How does a protein grip a surface that is both greasy and charged? This site on a HAD domain-containing protein from Arthrobacter sets leucine, methionine and aromatic rings beside aspartate and glutamate. The first group favors being covered, while the acids give up their water reluctantly unless offered a polar partner.

The target sequence is: MRKVSLYLDVDGVLCPFGAAGVTDWGTRWRMSNAGLLEVAYAGELVESLNTLSRTPGLRCVWLTSWEEMAPEYLCPAIGLAGREWPVLASSGPAGGEGWWKLRALQRDLEETAPDRAVWIDDQL

The binder is a nanobody, which starts as: QVQLQESGGGLVQAGGSLRLSCAASGNISGIKYMGWYRQAPGKEREFVAGIIRYNTYYADSVKGRFTISRDNAKNTVYLQMNSLKPEDTAVYYCAAADFPRKPPYWGQGTQVTVSS

Here is the predicted structure of the unmutated complex.
Amino acid sequence: MRKVSLYLDVDGVLCPFGAAGVTDWGTRWRMSNAGLLEVAYAGELVESLNTLSRTPGLRCVWLTSWEEMAPEYLCPAIGLAGREWPVLASSGPAGGEGWWKLRALQRDLEETAPDRAVWIDDQL
Amino acid sequence: QVQLQESGGGLVQAGGSLRLSCAASGNISGIKYMGWYRQAPGKEREFVAGIIRYNTYYADSVKGRFTISRDNAKNTVYLQMNSLKPEDTAVYYCAAADFPRKPPYWGQGTQVTVSS
């Protein structure tokens, strides 16, 4: 079976931010309290990701500035089945935001050697 | 431990502006989140604005009027409050969190009073 790793961000991917984000993602937006934050999300996207995450050979991974907040707070608040997904942490200087994600991704790819990788991030 | 010190509160007329500051000190290397909350008399504390690294978040009631920002060199978060309304009158609290295992740290609060 082919092994695929899916690397997911939160902001601009699962949860819009900025003034106009919610209006572009359909008509059934919901709000939830994710611990210390309120977040907007599309229920249809969450349901689709939950279904997708059951795909044999697919490994979902958090690659997000939220880090452990994503499985701990976001997942229960929006009903996303991502509480057990691995979290890739930053390990670089603060000024290297884009580069820390790339370095973390490269390290994970070397360690896990998937057949394919998909990286979804609005800041690529 | 982490200590948070708010400043910049005061009395201002409706339509005016204030800038709040929250300086963090102590063992701050694990702090991922900083944010602002407010509590009016007889009401629950409510979220105002928050920041994770570079991403900012706002309550609907303050979007377009308030801006959160962070100076990492000073370990300080700011809340620029413009177009203030009497409904913004509250004690404003700074919070910081080292997720996921610890309760957030809270400041002592600073009073903001917006008069008609």

Numbering runs sequentially along each chain, not by an antibody scheme. Every structure and binding effect here comes from computation, and none from measurement. Swaps are always in the binder, and each design is compared with the baseline, the best design so far.

The first design changes arginine 53 to histidine, asparagine 55 to tyrosine and tyrosine 57 to serine, all in the CDR2 loop. The starting nanobody cannot be placed reliably on the target, so their original contacts are unknown. The design ranks lower and is dropped. Its position is uncertain too, leaving no structural explanation.

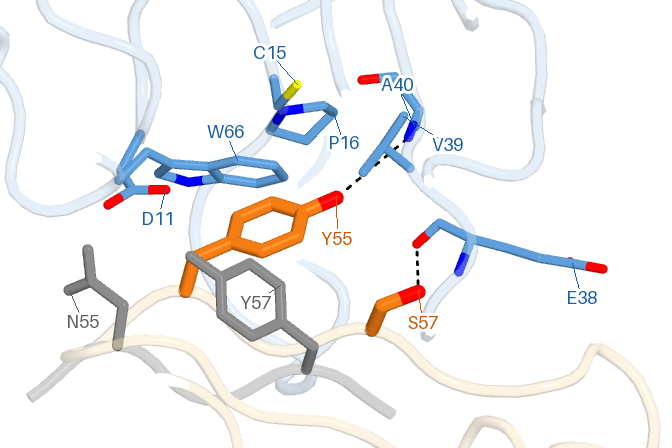
Asparagine 55 to tyrosine and tyrosine 57 to serine, with old side chains in gray, new ones in orange and target residues, including Asp11 and Trp66, in blue. The close-ups each come from a single predicted structure, whose polar contacts are dashed; the description keeps to bonds found in a majority of the models.

Also in CDR2, and with no known partners, isoleucine 52 goes to valine and asparagine 55 to leucine. The pair is predicted to impair binding, so the baseline stays. One side chain shrinks and the other loses its polar amide, but without a dependable pose neither can be blamed.

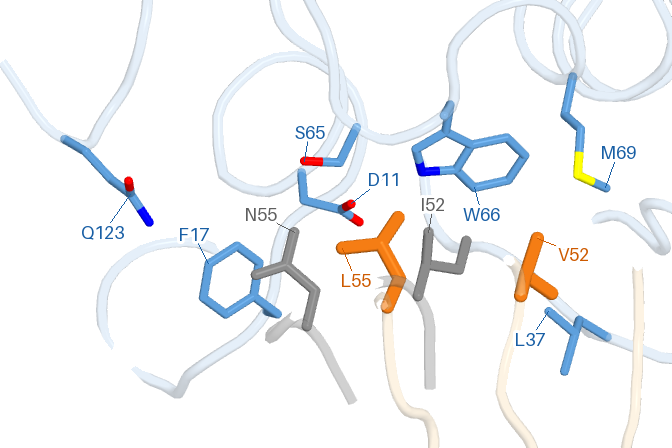
Asparagine 55 to leucine and isoleucine 52 to valine, with the target's Asp11, Trp66 and Met69.

The next design takes tyrosine 33 to asparagine in CDR1 and proline 104 to methionine in CDR3, again from unknown contacts. It comes out behind in the prediction and is set aside. Trading away a broad ring might cost useful surface, though the docking remains too uncertain to say.

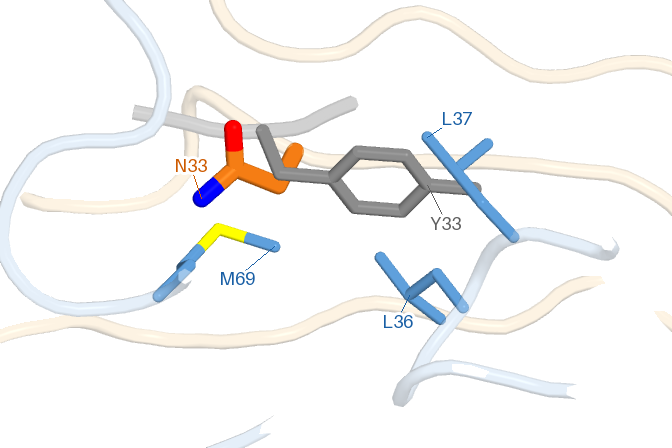
Tyrosine 33 to asparagine, with the target's Leu36, Leu37 and Met69.

Isoleucine 52 to leucine reshapes a greasy side chain, while proline 100 to lysine adds charge and flexibility to CDR3. Neither old residue has an established partner. Predicted binding is about the same, the pose stays unresolved, and the baseline holds.

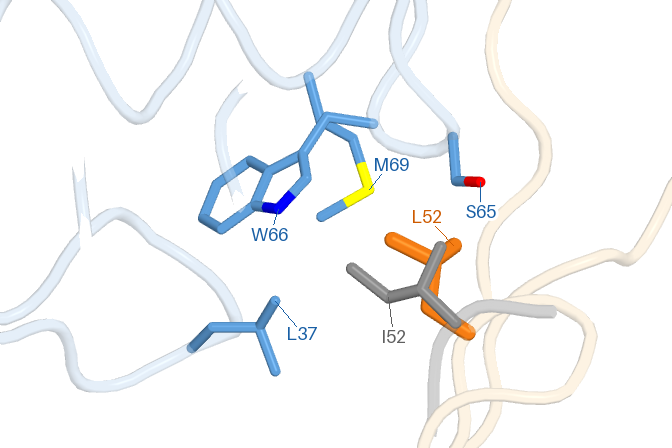
Isoleucine 52 to leucine, with the target's Leu37, Trp66 and Met69.

Another design combines tyrosine 33 to phenylalanine, isoleucine 52 to methionine and proline 103 to lysine, one in each CDR and all without known contacts. It ranks about level and is not kept. There is still no trustworthy interface to interpret.

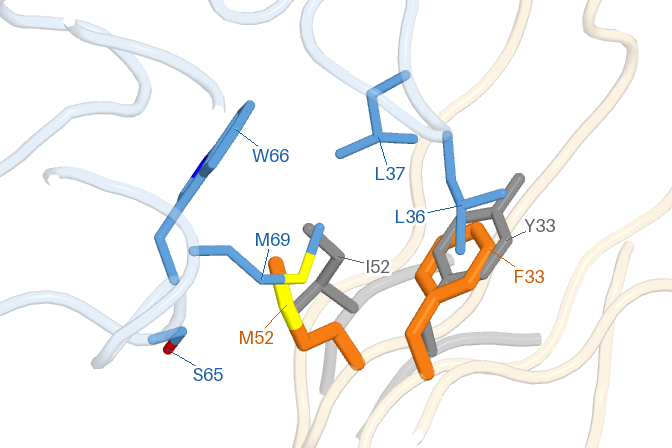
Isoleucine 52 to methionine and tyrosine 33 to phenylalanine, with the target's Leu36, Leu37, Trp66 and Met69.

Tyrosine 54 to phenylalanine removes a hydroxyl in CDR2, and proline 104 to isoleucine puts a branched hydrocarbon in CDR3. The old contacts are again unknown. This design is predicted to bind better, and both swaps enter the baseline. A credible pose now appears, with Phe54 against the target's Glu97 and Ile104 against its Leu36. Covering an exposed leucine plausibly helps anchor the nanobody, although the two swaps cannot be credited separately.

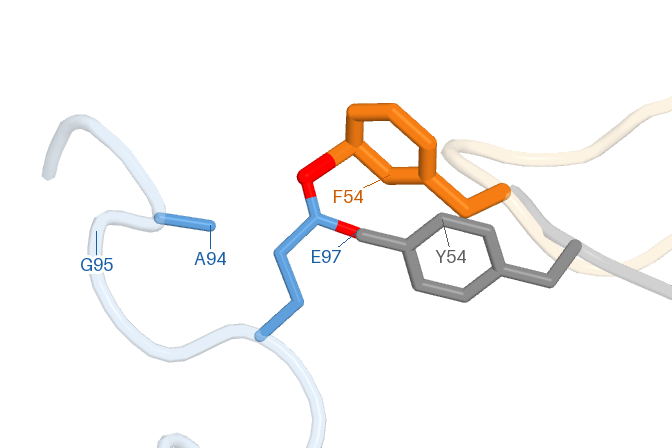
Tyrosine 54 to phenylalanine, with the target's Ala94, Gly95 and Glu97.

From here, a design changes tyrosine 33 to histidine, arginine 53 to leucine and tyrosine 57 to phenylalanine. Tyr33 rests on the target's Leu36 and Leu37, and Arg53 only grazes its Glu67, Ser90 and Gly92. Tyr57 lies against the target's Asp11, Phe17 and Leu37, hydrogen bonding to the aspartate. The design ranks lower and is discarded. Its pose becomes unreliable, perhaps in part because phenylalanine has no hydroxyl to offer the acid and histidine is a more polar cover for the leucines.

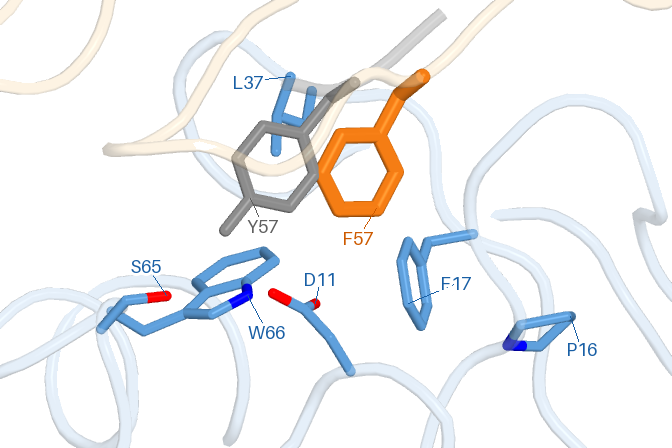
Tyrosine 57 to phenylalanine, with the target's Asp11, Phe17, Leu37 and Trp66.

Next come lysine 32 to arginine in CDR1 and asparagine 55 to lysine. Lys32 forms a salt bridge with the target's Glu67, while Asn55 brushes its Asp11 and Ser65. The prediction hardly moves, and the baseline stands. Arg32 keeps the bridge and Lys55 makes one with Asp11. The binder's Tyr57 trades Phe17 for Ala19, and its Phe99 reaches Glu68. The added ion pair may only repay the cost of stripping water from its charges.

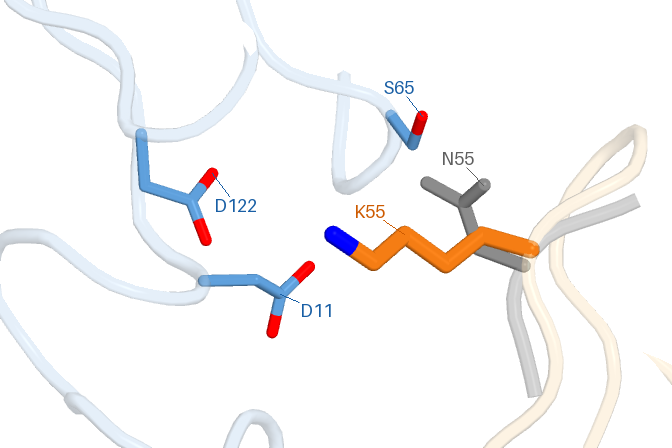
Asparagine 55 to lysine, with the target's Asp11, Ser65 and Asp122.

The following design swaps arginine 53 to tryptophan, phenylalanine 99 to leucine and arginine 101 to alanine. Arg53 has only glancing contacts, but in CDR3, Phe99 leans on the target's Met69 and Arg101 pairs with its Glu72. The design is predicted to bind worse and goes no further. It can no longer be placed with confidence. Removing two positive charges beside an acidic surface is a plausible cause, though the ring changes could also matter.

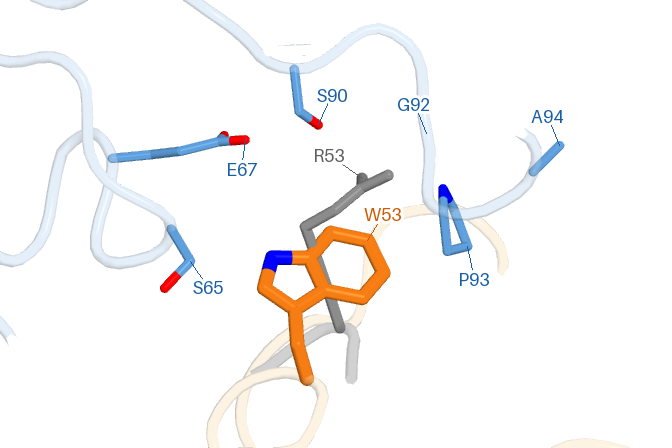
Arginine 53 to tryptophan, with the target's Glu67, Ser90 and Gly92.

Now isoleucine 52 to methionine joins aspartate 98 to glutamate and proline 103 to lysine. Ile52 sits against the target's Trp66 and Met69, while the two CDR3 residues have no lasting partners. The design comes out ahead in the prediction, and all three swaps are carried forward. Met52 keeps the same neighbors, and Glu98 and Lys103 make no consistent contact. The pose shifts, however, bringing Phe54 onto the target's Ser90 and Trp100 and the binder's Ala95 onto Leu36. The gain may lie in this reseating. Met52 and Lys103 brought no benefit in an earlier combination, so context seems to matter.

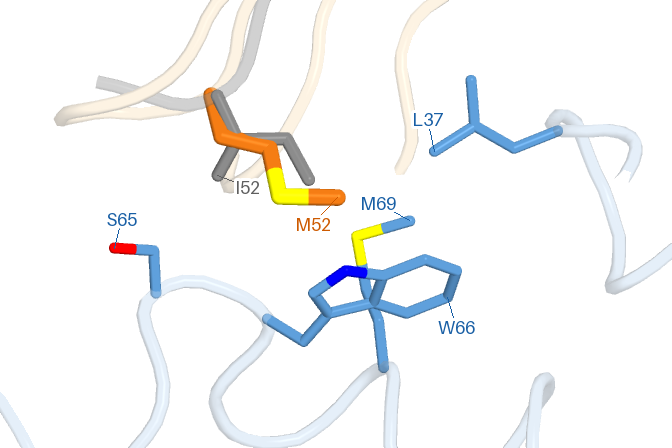
Isoleucine 52 to methionine, with the target's Leu37, Ser65, Trp66 and Met69.

In CDR2, phenylalanine 54 goes to isoleucine and asparagine 55 to histidine. Phe54 touches the target's Ser90, Glu97 and Trp100, and Asn55 now hydrogen bonds to its Asp11 and Ser65. The design ranks far lower, leaving the baseline in place. Ile54 scarcely reaches Glu97, and His55 bonds to that glutamate in place of the old partners. Giving up the ring's packing and both polar partners at once probably costs more than the new bond returns.

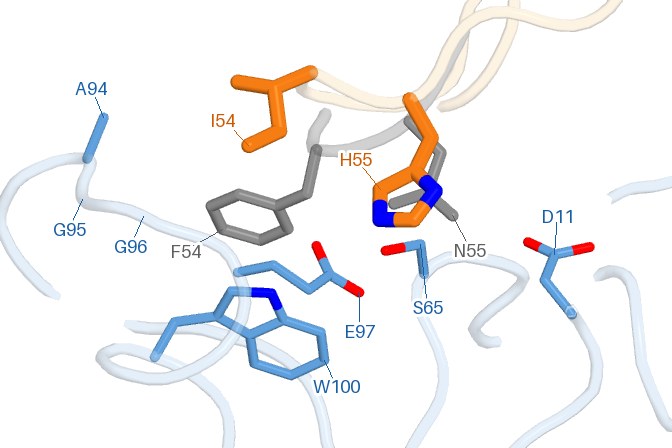
Phenylalanine 54 to isoleucine and asparagine 55 to histidine, with the target's Asp11, Ser65, Glu97 and Trp100.

Another pairing is phenylalanine 54 to leucine with isoleucine 104 to leucine. The ring has the partners just described, and Ile104 spans the target's Leu36 and Tyr73. The swaps are predicted to impair binding and are not kept. Leu54 finds no stable contact, although the binder's Arg53 reaches Trp100. Leu104 holds Leu36 but loses Tyr73, and the binder's Ala95 and Trp106 both leave Leu36. Shape seems to count here, since leucine and isoleucine are similarly greasy.

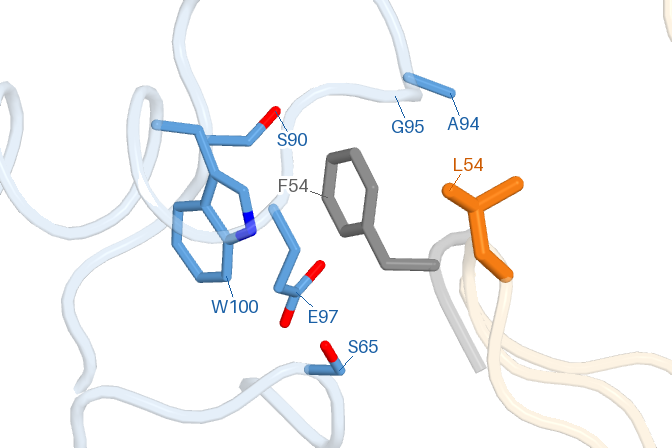
Phenylalanine 54 to leucine, with the target's Ser90, Glu97 and Trp100.

Threonine 56 to aspartate alters a CDR2 residue with no regular partner, while isoleucine 104 to threonine alters that same contact with the target's Leu36 and Tyr73. This design falls far behind in the prediction and is dropped. Asp56 stays unengaged, and Thr104 touches only Leu36. The binder's Ala95 slips off Leu36, and Phe54 loses the target's Glu97. A smaller, polar residue likely covers the greasy patch poorly, and extra negative charge may not suit this acidic site.

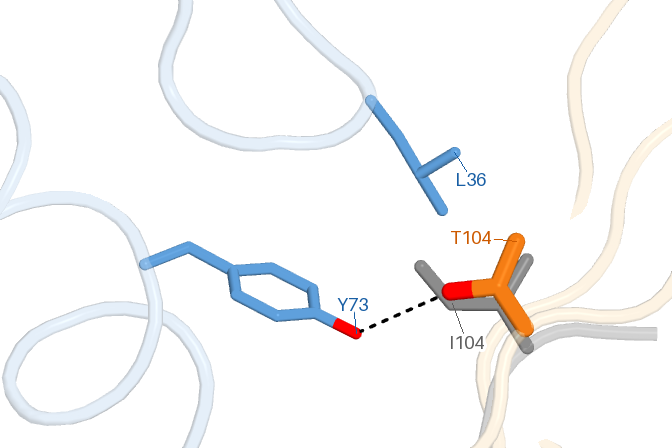
Isoleucine 104 to threonine, with the target's Leu36 and Tyr73.

The next swaps are tyrosine 57 to leucine and, in CDR3, lysine 102 to tyrosine. Tyr57 hydrogen bonds to the target's Asp11 and touches its Leu37. Lys102 forms a salt bridge with the target's Glu72, though it also lies near the like-charged Arg83. Predicted binding is much worse, so the baseline remains. No reliable pose survives. Each swap takes a partner away from an acid, which likely outweighs any relief of repulsion.

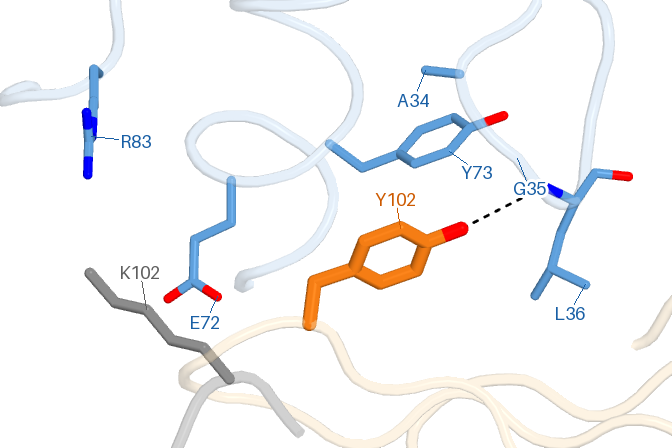
Lysine 102 to tyrosine, with the target's Glu72, Tyr73 and Arg83.

A further design takes phenylalanine 54 to glycine, asparagine 55 to aspartate and alanine 97 to threonine. At stake are the ring's contacts with the target's Ser90, Glu97 and Trp100, the amide's bonds to Asp11 and Ser65, and a light touch from CDR3 on Leu36 and Tyr73. The design ranks about the same and is not adopted. Gly54 has no steady partner, and Asp55 keeps the Ser65 bond but faces the like charge of Asp11. Meanwhile Thr97 settles against Leu36, and the binder's Arg53 contacts Ser65 and Trp100 and forms a salt bridge with Glu67. These gains may offset the losses, so the ring appears dispensable in some settings.

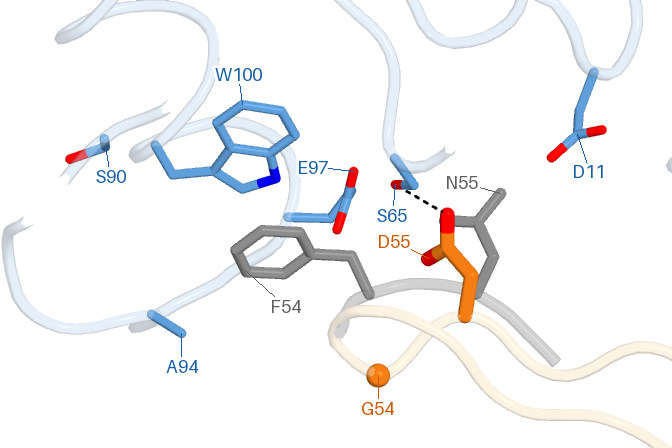
Phenylalanine 54 to glycine and asparagine 55 to aspartate, with the target's Asp11, Ser65, Ser90 and Trp100.

Phenylalanine 54 to tyrosine and isoleucine 104 to proline restore two starting residues, one at the contact with the target's Ser90, Glu97 and Trp100, the other at Leu36 and Tyr73. The design ranks much lower and is discarded. The pose is uncertain once more, suggesting that the later swaps cannot hold the interface without at least one of Phe54 and Ile104.

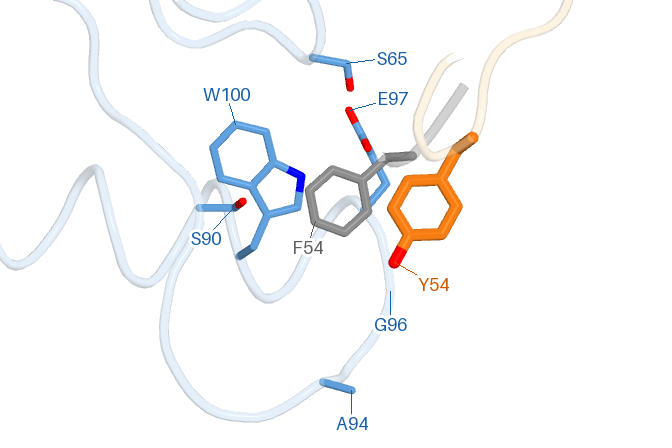
Phenylalanine 54 to tyrosine, with the target's Ser90, Glu97 and Trp100.

Lysine 32 to arginine is now paired with phenylalanine 99 to leucine. Lys32 makes salt bridges with the target's Glu67 and Glu68, and Phe99 nestles among its Glu68, Met69, Glu72 and Tyr73. The pair is predicted to improve binding and joins the baseline. Arg32 gives up the bridges to lie against Met69, while the binder's Arg53 takes up Glu67. Leu99 keeps the ring's neighbors, the binder's Ala97 meets Tyr73, and the backbone of Glu98 hydrogen bonds to that tyrosine. Asn55 loses its bond to Ser65. A smaller residue at 99 may let CDR3 sit closer, but both swaps appeared earlier in designs that did not advance, so neither is a gain in every setting.

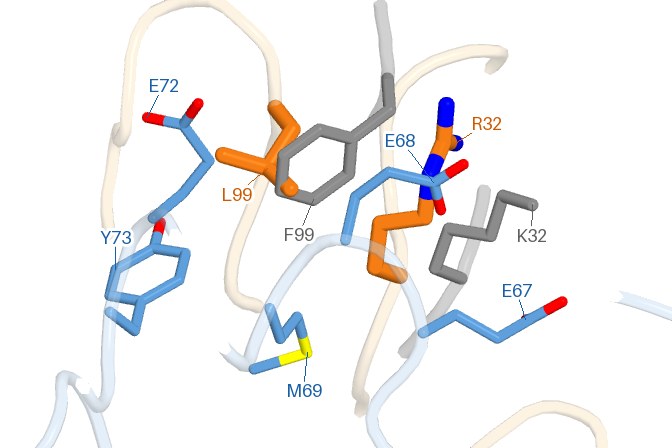
Phenylalanine 99 to leucine and lysine 32 to arginine, with the target's Glu67, Glu68, Met69, Glu72 and Tyr73.

This last design is the best overall. It is predicted to bind far better than the start, with moderate confidence in the modelled interface.

Its sequence is: QVQLQESGGGLVQAGGSLRLSCAASGNISGIRYMGWYRQAPGKEREFVAGIMRFNTYYADSVKGRFTISRDNAKNTVYLQMNSLKPEDTAVYYCAAAELPRKKIYWGQGTQVTVSS

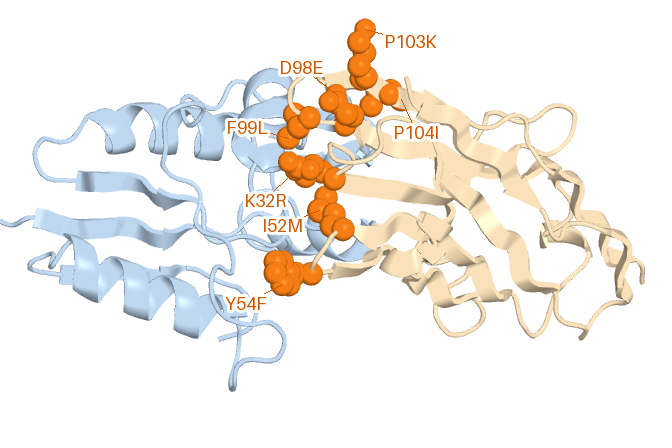
The whole final complex, with the target in pale blue, the binder in pale orange and side chains that differ from the start as orange spheres.

The predictions favor hydrophobic cover for the target's Leu36 and Leu37. The binder's Tyr33, Ala95 and Ile104 provide it, along with framework residues Tyr37, Phe47 and Trp106, and Tyr37 also hydrogen bonds to the backbone of Leu36. At 104, isoleucine features in every improved design, while those with leucine, threonine, methionine or proline fare less well. Nonpolar side chains also suit 52 and 99, where methionine meets the target's Trp66 and Met69 and leucine meets Met69 and Tyr73. Phenylalanine is a favored choice at 54, against the target's Trp100, though neighbors may compensate for its absence.

For the target's acids, the predictions favor hydrogen bond donors at 55 and 57 facing Asp11, with tyrosine at 57 also covering Phe17. They favor positive side chains at 53 and 102, facing Glu67 and Glu72. They argue against stripping several such partners at once, or making the cover over Leu36 smaller and more polar, and an extra salt bridge is no assurance of a gain. Because every design changed several residues, these preferences rest on combinations and are best tested one swap at a time.